Side-chain changes in a nanobody against a YCII-related domain-containing protein

The target, a YCII-related domain-containing protein from Actinomycetes: MKYLLLAYTSANTWTEEDVSAEEVQRICDFYAQFEKELTESGEWVGSEGLADPSHTRTVRKVGGAPVATDGPYVEAKETLVSFSIVDVASYDRAVEIAARVVDFTGETIEVRPVMQVDFGGDD

The starting nanobody: QVQLVESGGGLVQAGGSLRLSCAASGYTVDDYFVGWFRQAPGKEREGVAAMFVKDGKTLYADSVKGRFTISRDKGKNTVYLQMDSLKPEDTATYYCAAVPSYRLYSGAFQWGQGTQVTVSS

The two are predicted to dock like this:
């Protein structure tokens, strides 16, 4: 079953002055090993990192017509930064995978099942 | 989507110099973290040099400090790695990588295809 992992960052838990070459190496090594393991187990579907939040536009109905405005739909302290999809045997497994990333990044991950909808395929 | 293309690799004798280029297209390079990484056969990829391009802060691995210099041409969306006093141990495929700075820890770096550097003794 597929699960969407939505990663959010709030106030930075790090500053540029705290970042070293060794820390960047740790970041790259973590994700290389993480994705390798999930790919080998067949649990990795994919992920994408998002552009800077300043590129966000919101489209909503205003006065009976669709209108696009700059910025996010809701003002929030946390910003969506990336998403991943995993295909796993259980919700608990999806949460376990998310916990590994949270332990590393200090970011918050929302785990939500991808609902399979079939309107006409099967009786 | 940022696309990264490395160039400037080649064969050079020990003590020589090379300048690598990483040309970016797509998104602007402002607000990006850009780094050079290298991987020798049978070894894990390692970080070499990096830059927060907005404010110009640079980072270097101890093994290359004083020999390598990362820099940026803001007008051409290009990041450079000047490699001086090259050693056989610097032989590797060199990759550039970038990620928007605000999400450095999210790890979804964009990677180039790599350029080969070979340093003969």
């Amino acid at each position: 079953m597929k699960y969407l992992l939505l990663a959010y960052t709030s106030a930075n838990t790090w500053t540029e002055e705290d970042v070293s070459a060794e820390e960047v190496q740790r970041i790259c090594d973590f994700y290389a090993q993480f994705e390798k393991e999930l790919t080998e187990s067949g649990e990795w579907v994919g992920s994408e990192g998002l552009a800077d939040p300043s590129h966000t536009r919101t489209v909503r109905k205003v006065g009976g017509a669709p209108v696009a405005t700059d910025g996010p739909y809701v003002e929030a302290k946390e910003t969506l930064v990336s998403f991943s999809i995993v295909d796993v045997a259980s919700y608990d497994r999806a949460v376990e995978i998310a916990a590994r990333v949270v332990d590393f990044t200090g970011e918050t991950i929302e785990v939500r099942p991808v609902m399979q909808v079939d309107f006409g395929g099967d009786d | 989507q940022v696309q990264l293309v490395e160039s400037g690799g080649g064969l050079v004798q020990a003590g020589g110099s090379l300048r690598l280029s990483c040309a970016a297209s797509g998104y602007t390079v402002d607000d990006y973290f850009v780094g050079w990484f290298r991987q020798a056969p049978g070894k894990e990829r390692e970080g070499v040099a990096a830059m927060f391009v907005k404010d110009g802060k640079t980072l270097y691995a101890d093994s290359v400090k004083g020999r390598f210099t990362i820099s940026r041409d803001k007008g051409k969306n290009t990041v450079y790695l000047q490699m001086d006093s090259l050693k056989p141990e610097d032989t590797a495929t060199y990759y550039c990588a970038a990620v928007p700075s605000y999400r450095l820890y999210s790890g979804a770096f964009q990677w180039g295809q790599g350029t080969q550097v070979t340093v003969s003794s």

The site combines a helical stretch of the target (Glu23, Val24, Gln25, Ile27, Cys28, Tyr31), a patch formed by Trp14, Glu16 and Val19, and a surface of strands and loop around Gly49, Leu50, Asp52 and Val81. The nanobody meets it with all three binding loops (CDR1, CDR2 and CDR3) and part of its framework. Numbering is sequential along each chain and follows no antibody scheme.

All structures and outcomes are computed, not measured, and reflect how a prediction model judges each variant's interface. Each round alters the working design, the best so far, and is compared with it.

Round 1. With Asp55Ser, Ser101Val and Ala108Phe, the nanobody outperforms the starting design in silico. In CDR2, Ser55 replaces a negative charge near target Glu16 with a hydrogen bond to it. In CDR3, Phe108 lies across target Ser47, Glu48, Gly49 and Ser82, a surface alanine hardly reaches, while position 101 still only grazes target Trp14. Less repulsion and more buried surface may both help. All three changes enter the working design.

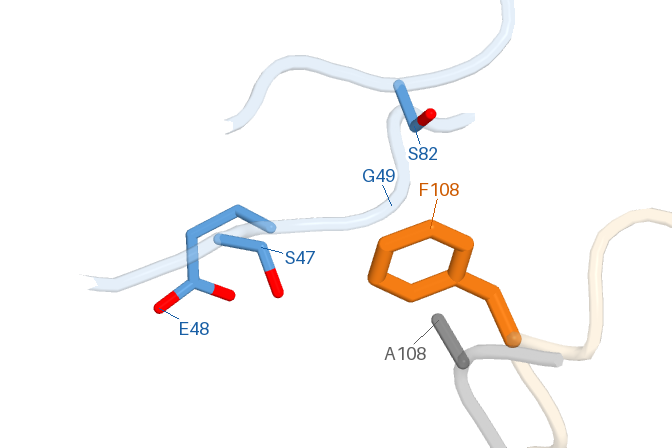
Ala108Phe beside target Ser47, Glu48, Gly49 and Ser82, with the old side chain gray, the new one orange and target residues blue. Each close-up shows one of several predicted models, with close polar atoms joined by dashes; only those that persist from model to model count as bonds in the text.

Round 2. The pair Lys57Arg and Phe108Ala underperforms in silico and is dropped. Arginine preserves lysine's hydrogen bonds from CDR2 to the backbone of target Glu16 and Val19. Alanine gives up most of the contact with the target strands, making it the likelier cause.

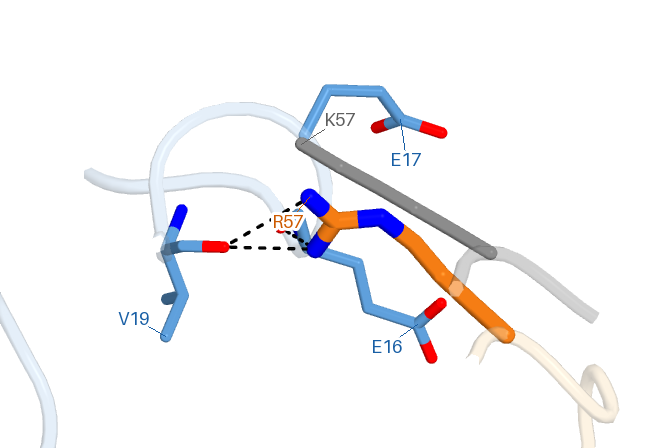
Lys57Arg with target Glu16, Glu17 and Val19.

Round 3. Val101Phe and Arg103Lys, both in CDR3, together underperform in silico. Phe101 reaches target Trp14 and Glu16, but Lys103 keeps only the hydrogen bond to the backbone of target Leu50, losing the one to Val81. Binder Lys57 also loses its bond to target Val19. These losses may outweigh the added packing, and neither change is kept.

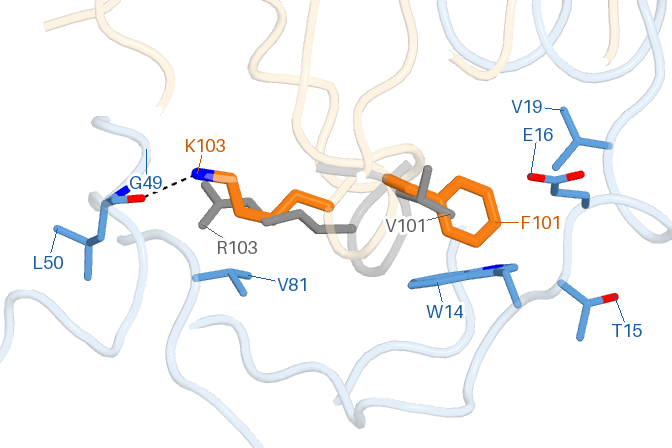
Arg103Lys and Val101Phe near target Trp14, Glu16, Leu50 and Val81.

Round 4. A variant carrying Lys57Tyr and Pro100Arg underperforms by a wide margin in silico and is discarded. It cannot be placed reliably on the target, so contacts offer no explanation. In the working design, Lys57 bonds to the target backbone, while Pro100 makes no lasting contact but may help shape CDR3.

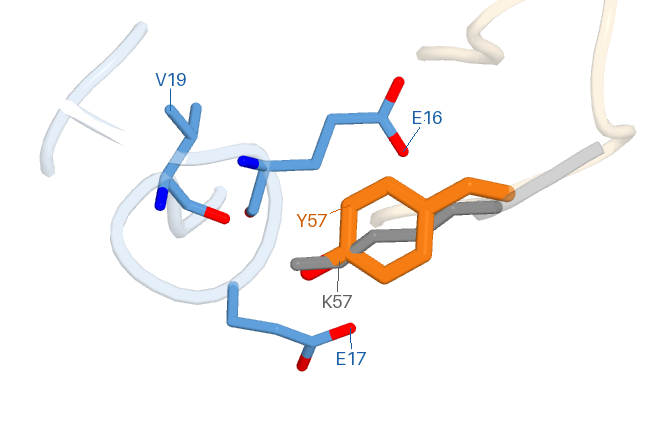
Lys57Tyr, laid onto the earlier design's pose, near target Glu16, Glu17 and Val19.

Round 5. Combining Lys57Arg with Arg103Leu gives a variant that outperforms in silico. Arg57 again preserves the bonds to the target backbone. Leu103 trades arginine's hydrogen bonds for nonpolar contact with target Gly49 and Val81, and neighboring binder Tyr102 gains bonds to the backbone of target Leu50 and Asp52. A compact hydrophobic residue may let the loop settle better, though neither change is tested alone. Both join the working design.

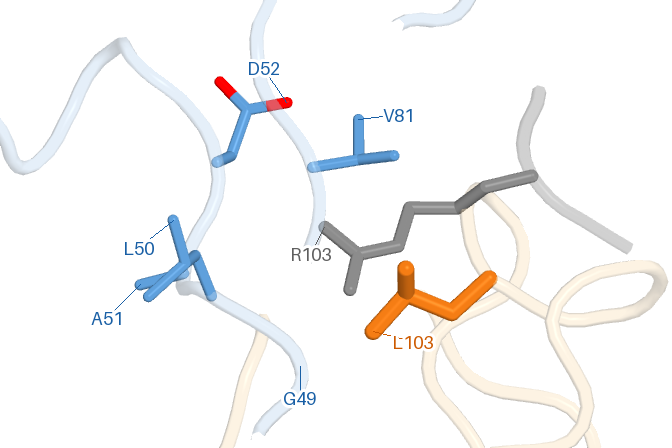
Arg103Leu among target Gly49, Leu50, Asp52 and Val81.

Round 6. Leu104Ile plus Phe108Ala underperforms in silico, so the working design stands. Leu104 in CDR3 nestles among target Trp14, Val19 and Ile27, whereas isoleucine, which branches closer to the backbone, retains only Trp14. Ala108 again uncovers the target strands. Either loss of packing could account for the result.

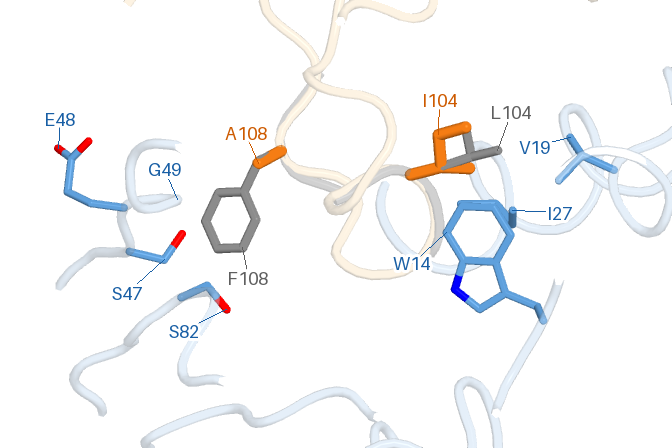
Leu104Ile and Phe108Ala with target Trp14, Val19, Ile27, Gly49 and Ser82.

Round 7. Together, Phe52Pro, Tyr105Arg and Phe108Leu greatly underperform in silico, and none is retained. Pro52 in CDR2 loses contact with target Val19. Arg105 in CDR3 reaches target Thr105 but gives up tyrosine's hydrogen bond to Glu23 and its contact with Ile27. Leu108 merely skims the strands. Removing three aromatic rings probably weakens the modelled interface in several places.

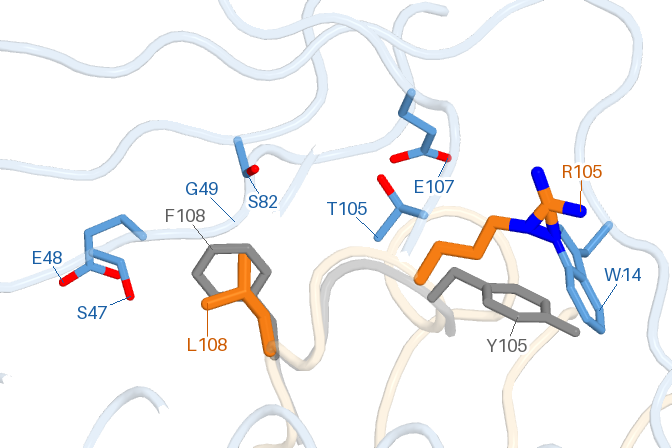
Tyr105Arg and Phe108Leu near target Trp14, Gly49, Ser82 and Thr105.

Round 8. The CDR3 changes Tyr102Trp, Leu103Phe and Ser106Gly underperform heavily in silico and are set aside. Trp102 loses the bonds to the backbone of target Leu50 and Asp52, and Phe103 loses target Gly49, suggesting that the larger rings fit poorly. Gly106 keeps its backbone bond to target Tyr31 but may loosen the loop.

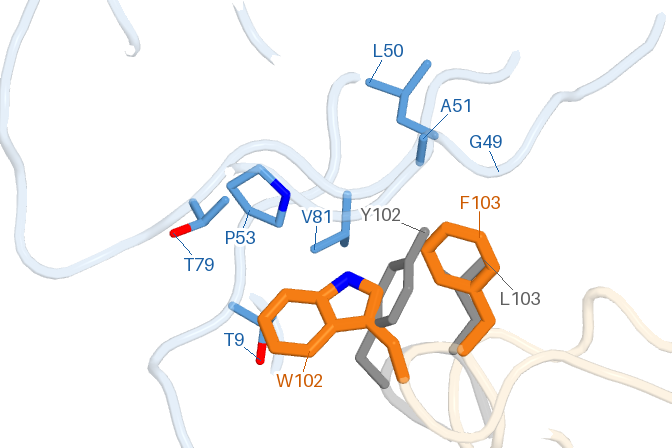
Tyr102Trp and Leu103Phe beside target Gly49, Leu50, Ala51 and Val81.

Round 9. With Phe33Leu and Tyr102His, the variant outperforms in silico and becomes the working design. Leu33 in CDR1 still rests against target Val24, and His102, another ring able to form hydrogen bonds, keeps those to target Leu50 and Asp52. These unchanged contacts do not explain the gain. Adjustments elsewhere may contribute: binder Leu59 reaches target Val19, binder Phe109 reaches target Val24, and binder Ser106 bonds to target Ser82 instead of Tyr31.

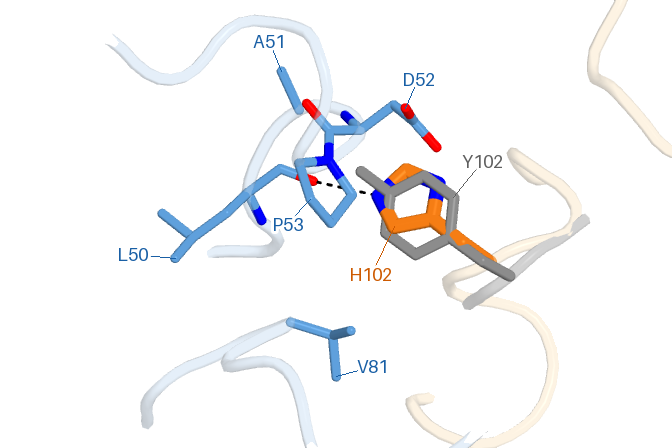
Tyr102His with target Leu50, Ala51, Asp52 and Val81.

Round 10. Leu33Tyr, Leu104Ile and Ser106Thr sharply underperform in silico as a set and are dropped. Tyr33 maintains contact with target Val24, but Ile104 again loses target Val19 and Ile27. Thr106 loses the bond to target Ser82, perhaps because its extra methyl group turns the hydroxyl away.

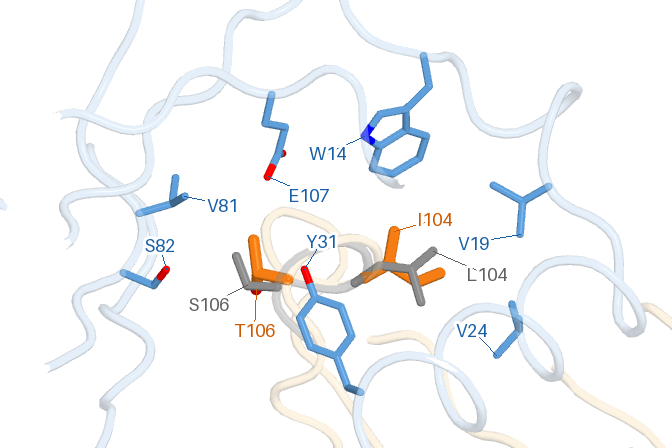
Leu104Ile and Ser106Thr near target Trp14, Val19, Tyr31 and Ser82.

Round 11. Pairing Leu59Trp with Leu103Glu yields a variant that greatly underperforms in silico. Trp59 in CDR2 leaves target Val19 and Ser20 for Val24 and Gln25, the nanobody shifts, and its framework Arg45 and Gly47 lose their backbone bonds to target Gln25. Glu103 bonds to target Leu50 but loses Val81 and brings negative charge to an acidic region. Both bulk and charge may hurt, and neither change stays.

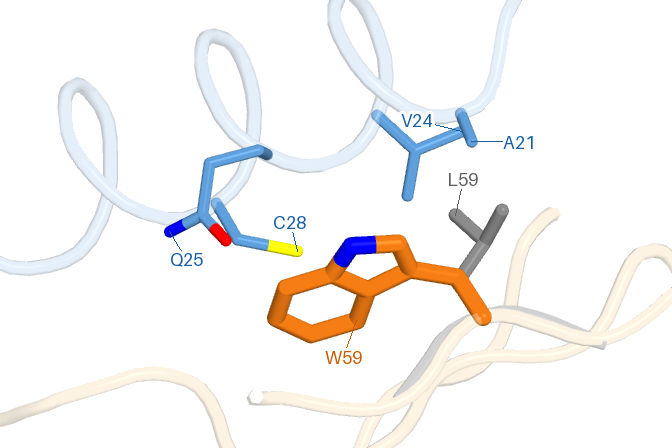
Leu59Trp near target Ala21, Val24 and Gln25, with the old binder laid onto the new pose.

Round 12. Tyr105Arg with Phe108Val underperforms in silico and is not carried forward. Arg105 keeps target Trp14 and Tyr31 but loses Glu23, Ile27 and Thr105, while Val108 covers only target Gly49. Even on this acidic target, a positive charge seems a poor substitute for a well-fitted ring.

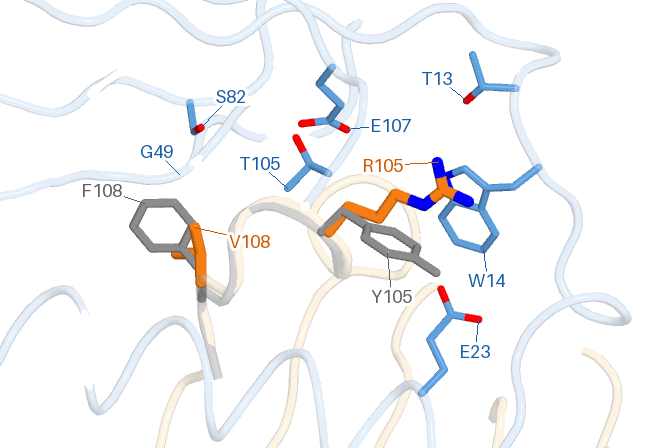
Tyr105Arg and Phe108Val with target Trp14, Glu23, Gly49 and Ser82.

Round 13. After Leu59Val and Tyr105Thr, the nanobody underperforms in silico, leaving the working design unchanged. The shorter Val59 no longer reaches target Val19. Binder Thr105 finds a hydrogen bond to target Glu107, which apparently cannot make up for tyrosine's packing and its bond to target Glu23.

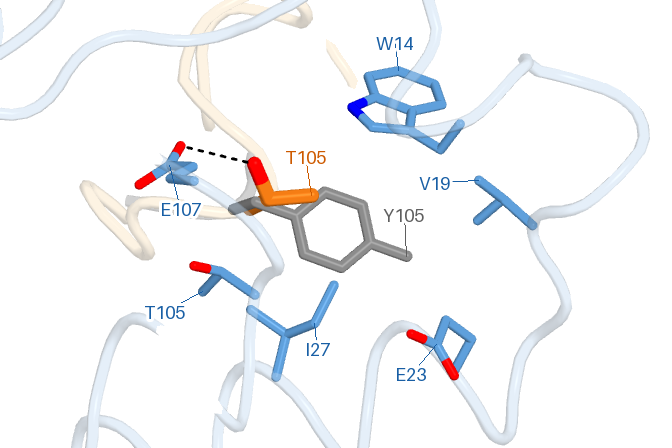
Tyr105Thr among target Trp14, Glu23, Ile27 and Glu107.

Round 14. Phe52Trp and Ser106Gly underperform by a large margin in silico and are discarded. Trp52 touches target Glu16 and Val19 just as phenylalanine does, although binder Leu59 loses its hold on Val19. Gly106 has no hydroxyl to offer target Ser82. Crowding in CDR2 and a less anchored CDR3 are both plausible causes.

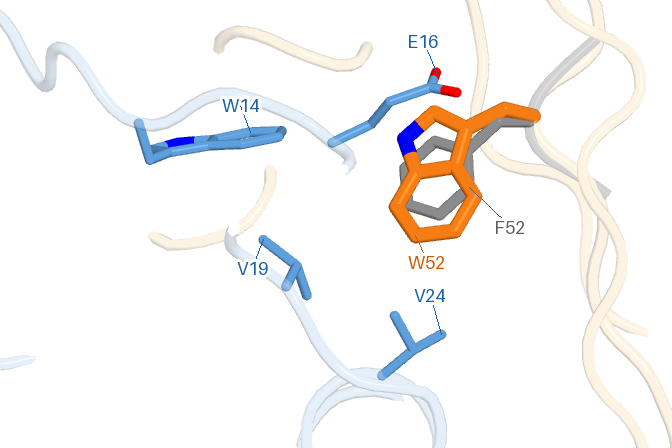
Phe52Trp near target Trp14, Glu16 and Val19, with the old binder laid onto the new pose.

Round 15. The variant with Tyr105Thr and Gly107Val severely underperforms in silico and is dropped. Threonine retains packing with target Trp14 and Ile27 but loses Glu23. Val107 presses against target Ser82, while binder Ser106 and Phe108 both lose their contacts with that residue. Adding a side chain at this CDR3 glycine may displace its neighbors.

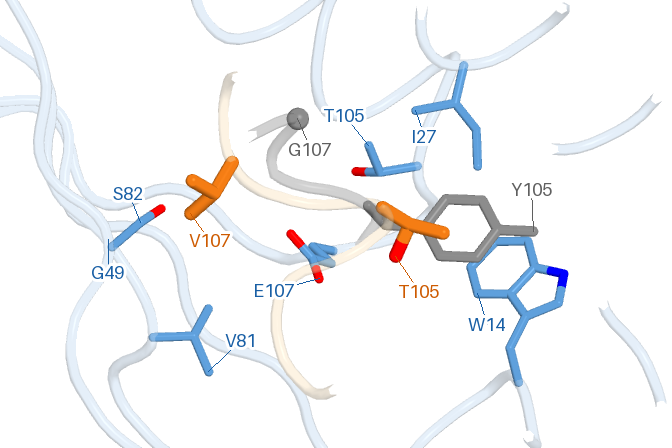
Tyr105Thr and Gly107Val beside target Trp14, Ile27 and Ser82.

Round 16. Made together, Arg57Ser and Phe109Pro greatly underperform in silico, so neither is kept. Ser57 bonds to target Glu16 but lacks arginine's links to the backbone of Glu16 and Val19. Pro109 surrenders the ring's close fit against target Val24, Ile27 and Cys28, and may also bend CDR3.

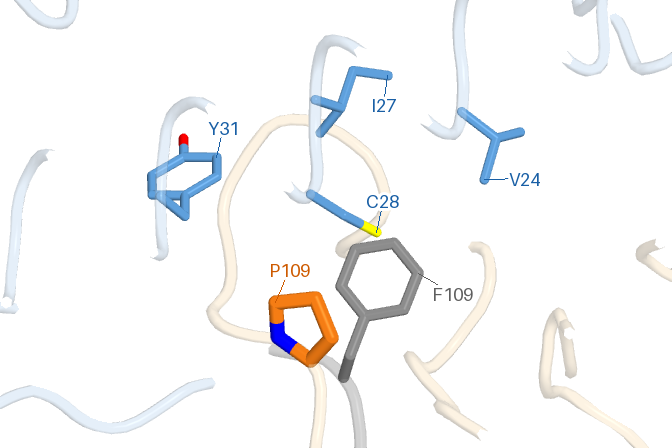
Phe109Pro with target Val24, Ile27, Cys28 and Tyr31.

Round 17. Leu59Phe plus Tyr105Trp underperforms heavily in silico and is set aside. Trp105 makes broad contact but loses the hydrogen bonds to target Glu23 and Tyr31, and Phe59 leaves target Val19 and Ser20. As in round 11, the nanobody shifts and its framework bonds to target Gln25 disappear, suggesting that position 59 has little room for a ring.

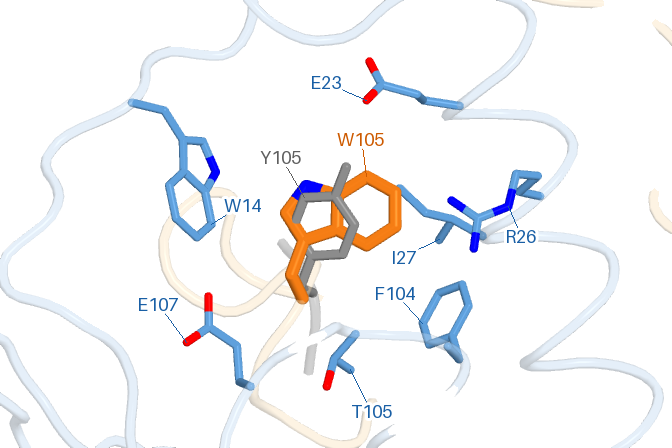
Tyr105Trp among target Trp14, Glu23, Ile27, Phe104 and Thr105.

Round 18. With Arg57Pro and Leu103Ile, the variant sharply underperforms in silico and is discarded. Ile103 preserves contact with target Gly49 and Val81, whereas Pro57 cannot donate hydrogen bonds and loses those to target Glu16 and Val19. Proline is the likelier cause, though binder Ser106 also switches from target Ser82 to Glu107.

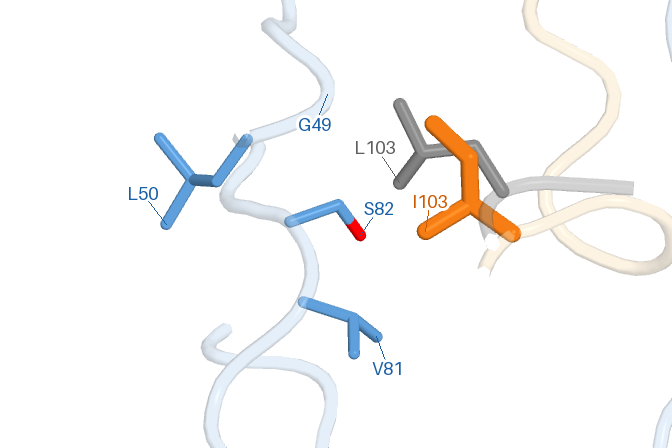
Leu103Ile beside target Gly49, Leu50, Val81 and Ser82.

The best design overall comes from round 9 and carries Phe33Leu, Asp55Ser, Lys57Arg, Ser101Val, Tyr102His, Arg103Leu and Ala108Phe. It far outperforms the starting nanobody in silico, and its interface is predicted with confidence.

Its sequence: QVQLVESGGGLVQAGGSLRLSCAASGYTVDDYLVGWFRQAPGKEREGVAAMFVKSGRTLYADSVKGRFTISRDKGKNTVYLQMDSLKPEDTATYYCAAVPVHLLYSGFFQWGQGTQVTVSS

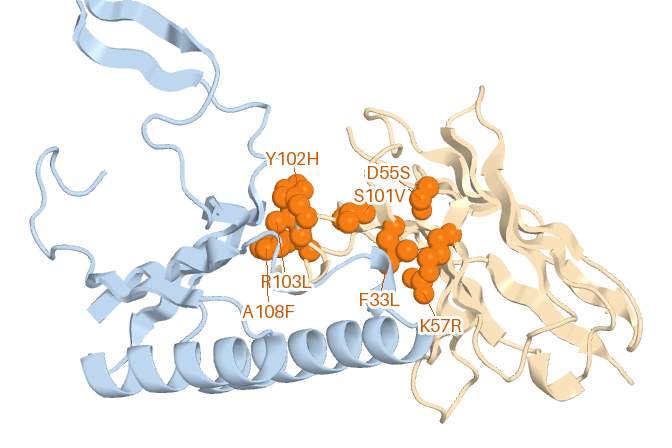
The final complex, with the target pale blue, the binder pale orange and side chains that differ from the start as orange spheres.

The predictions favor a binder whose CDR3 carries most of the interface through closely fitted side chains. Leu104 and Tyr105 meet target Trp14 and Ile27, with the tyrosine also bonding to target Glu23. Phenylalanine suits position 108, over the target strands, and position 109, against the helix. Near target Val81, the preferred combination is a modest hydrogen-bonding ring at 102 and leucine at 103, while small Ser106 and Gly107 fit beside target Ser82.

Outside CDR3, the predictions favor a neutral hydrogen-bonding residue at 55, a long donor at 57 that reaches the target backbone, and Phe52 and Leu59 around target Val19. Leu33 covers target Val24, and the framework backbone holds target Gln25.

They disfavor rings at 59, isoleucine at 104, the tested replacements for Tyr105 and Ser106, smaller residues at 108, and proline at contact positions. Because every round combines changes, these preferences for single positions remain inferences.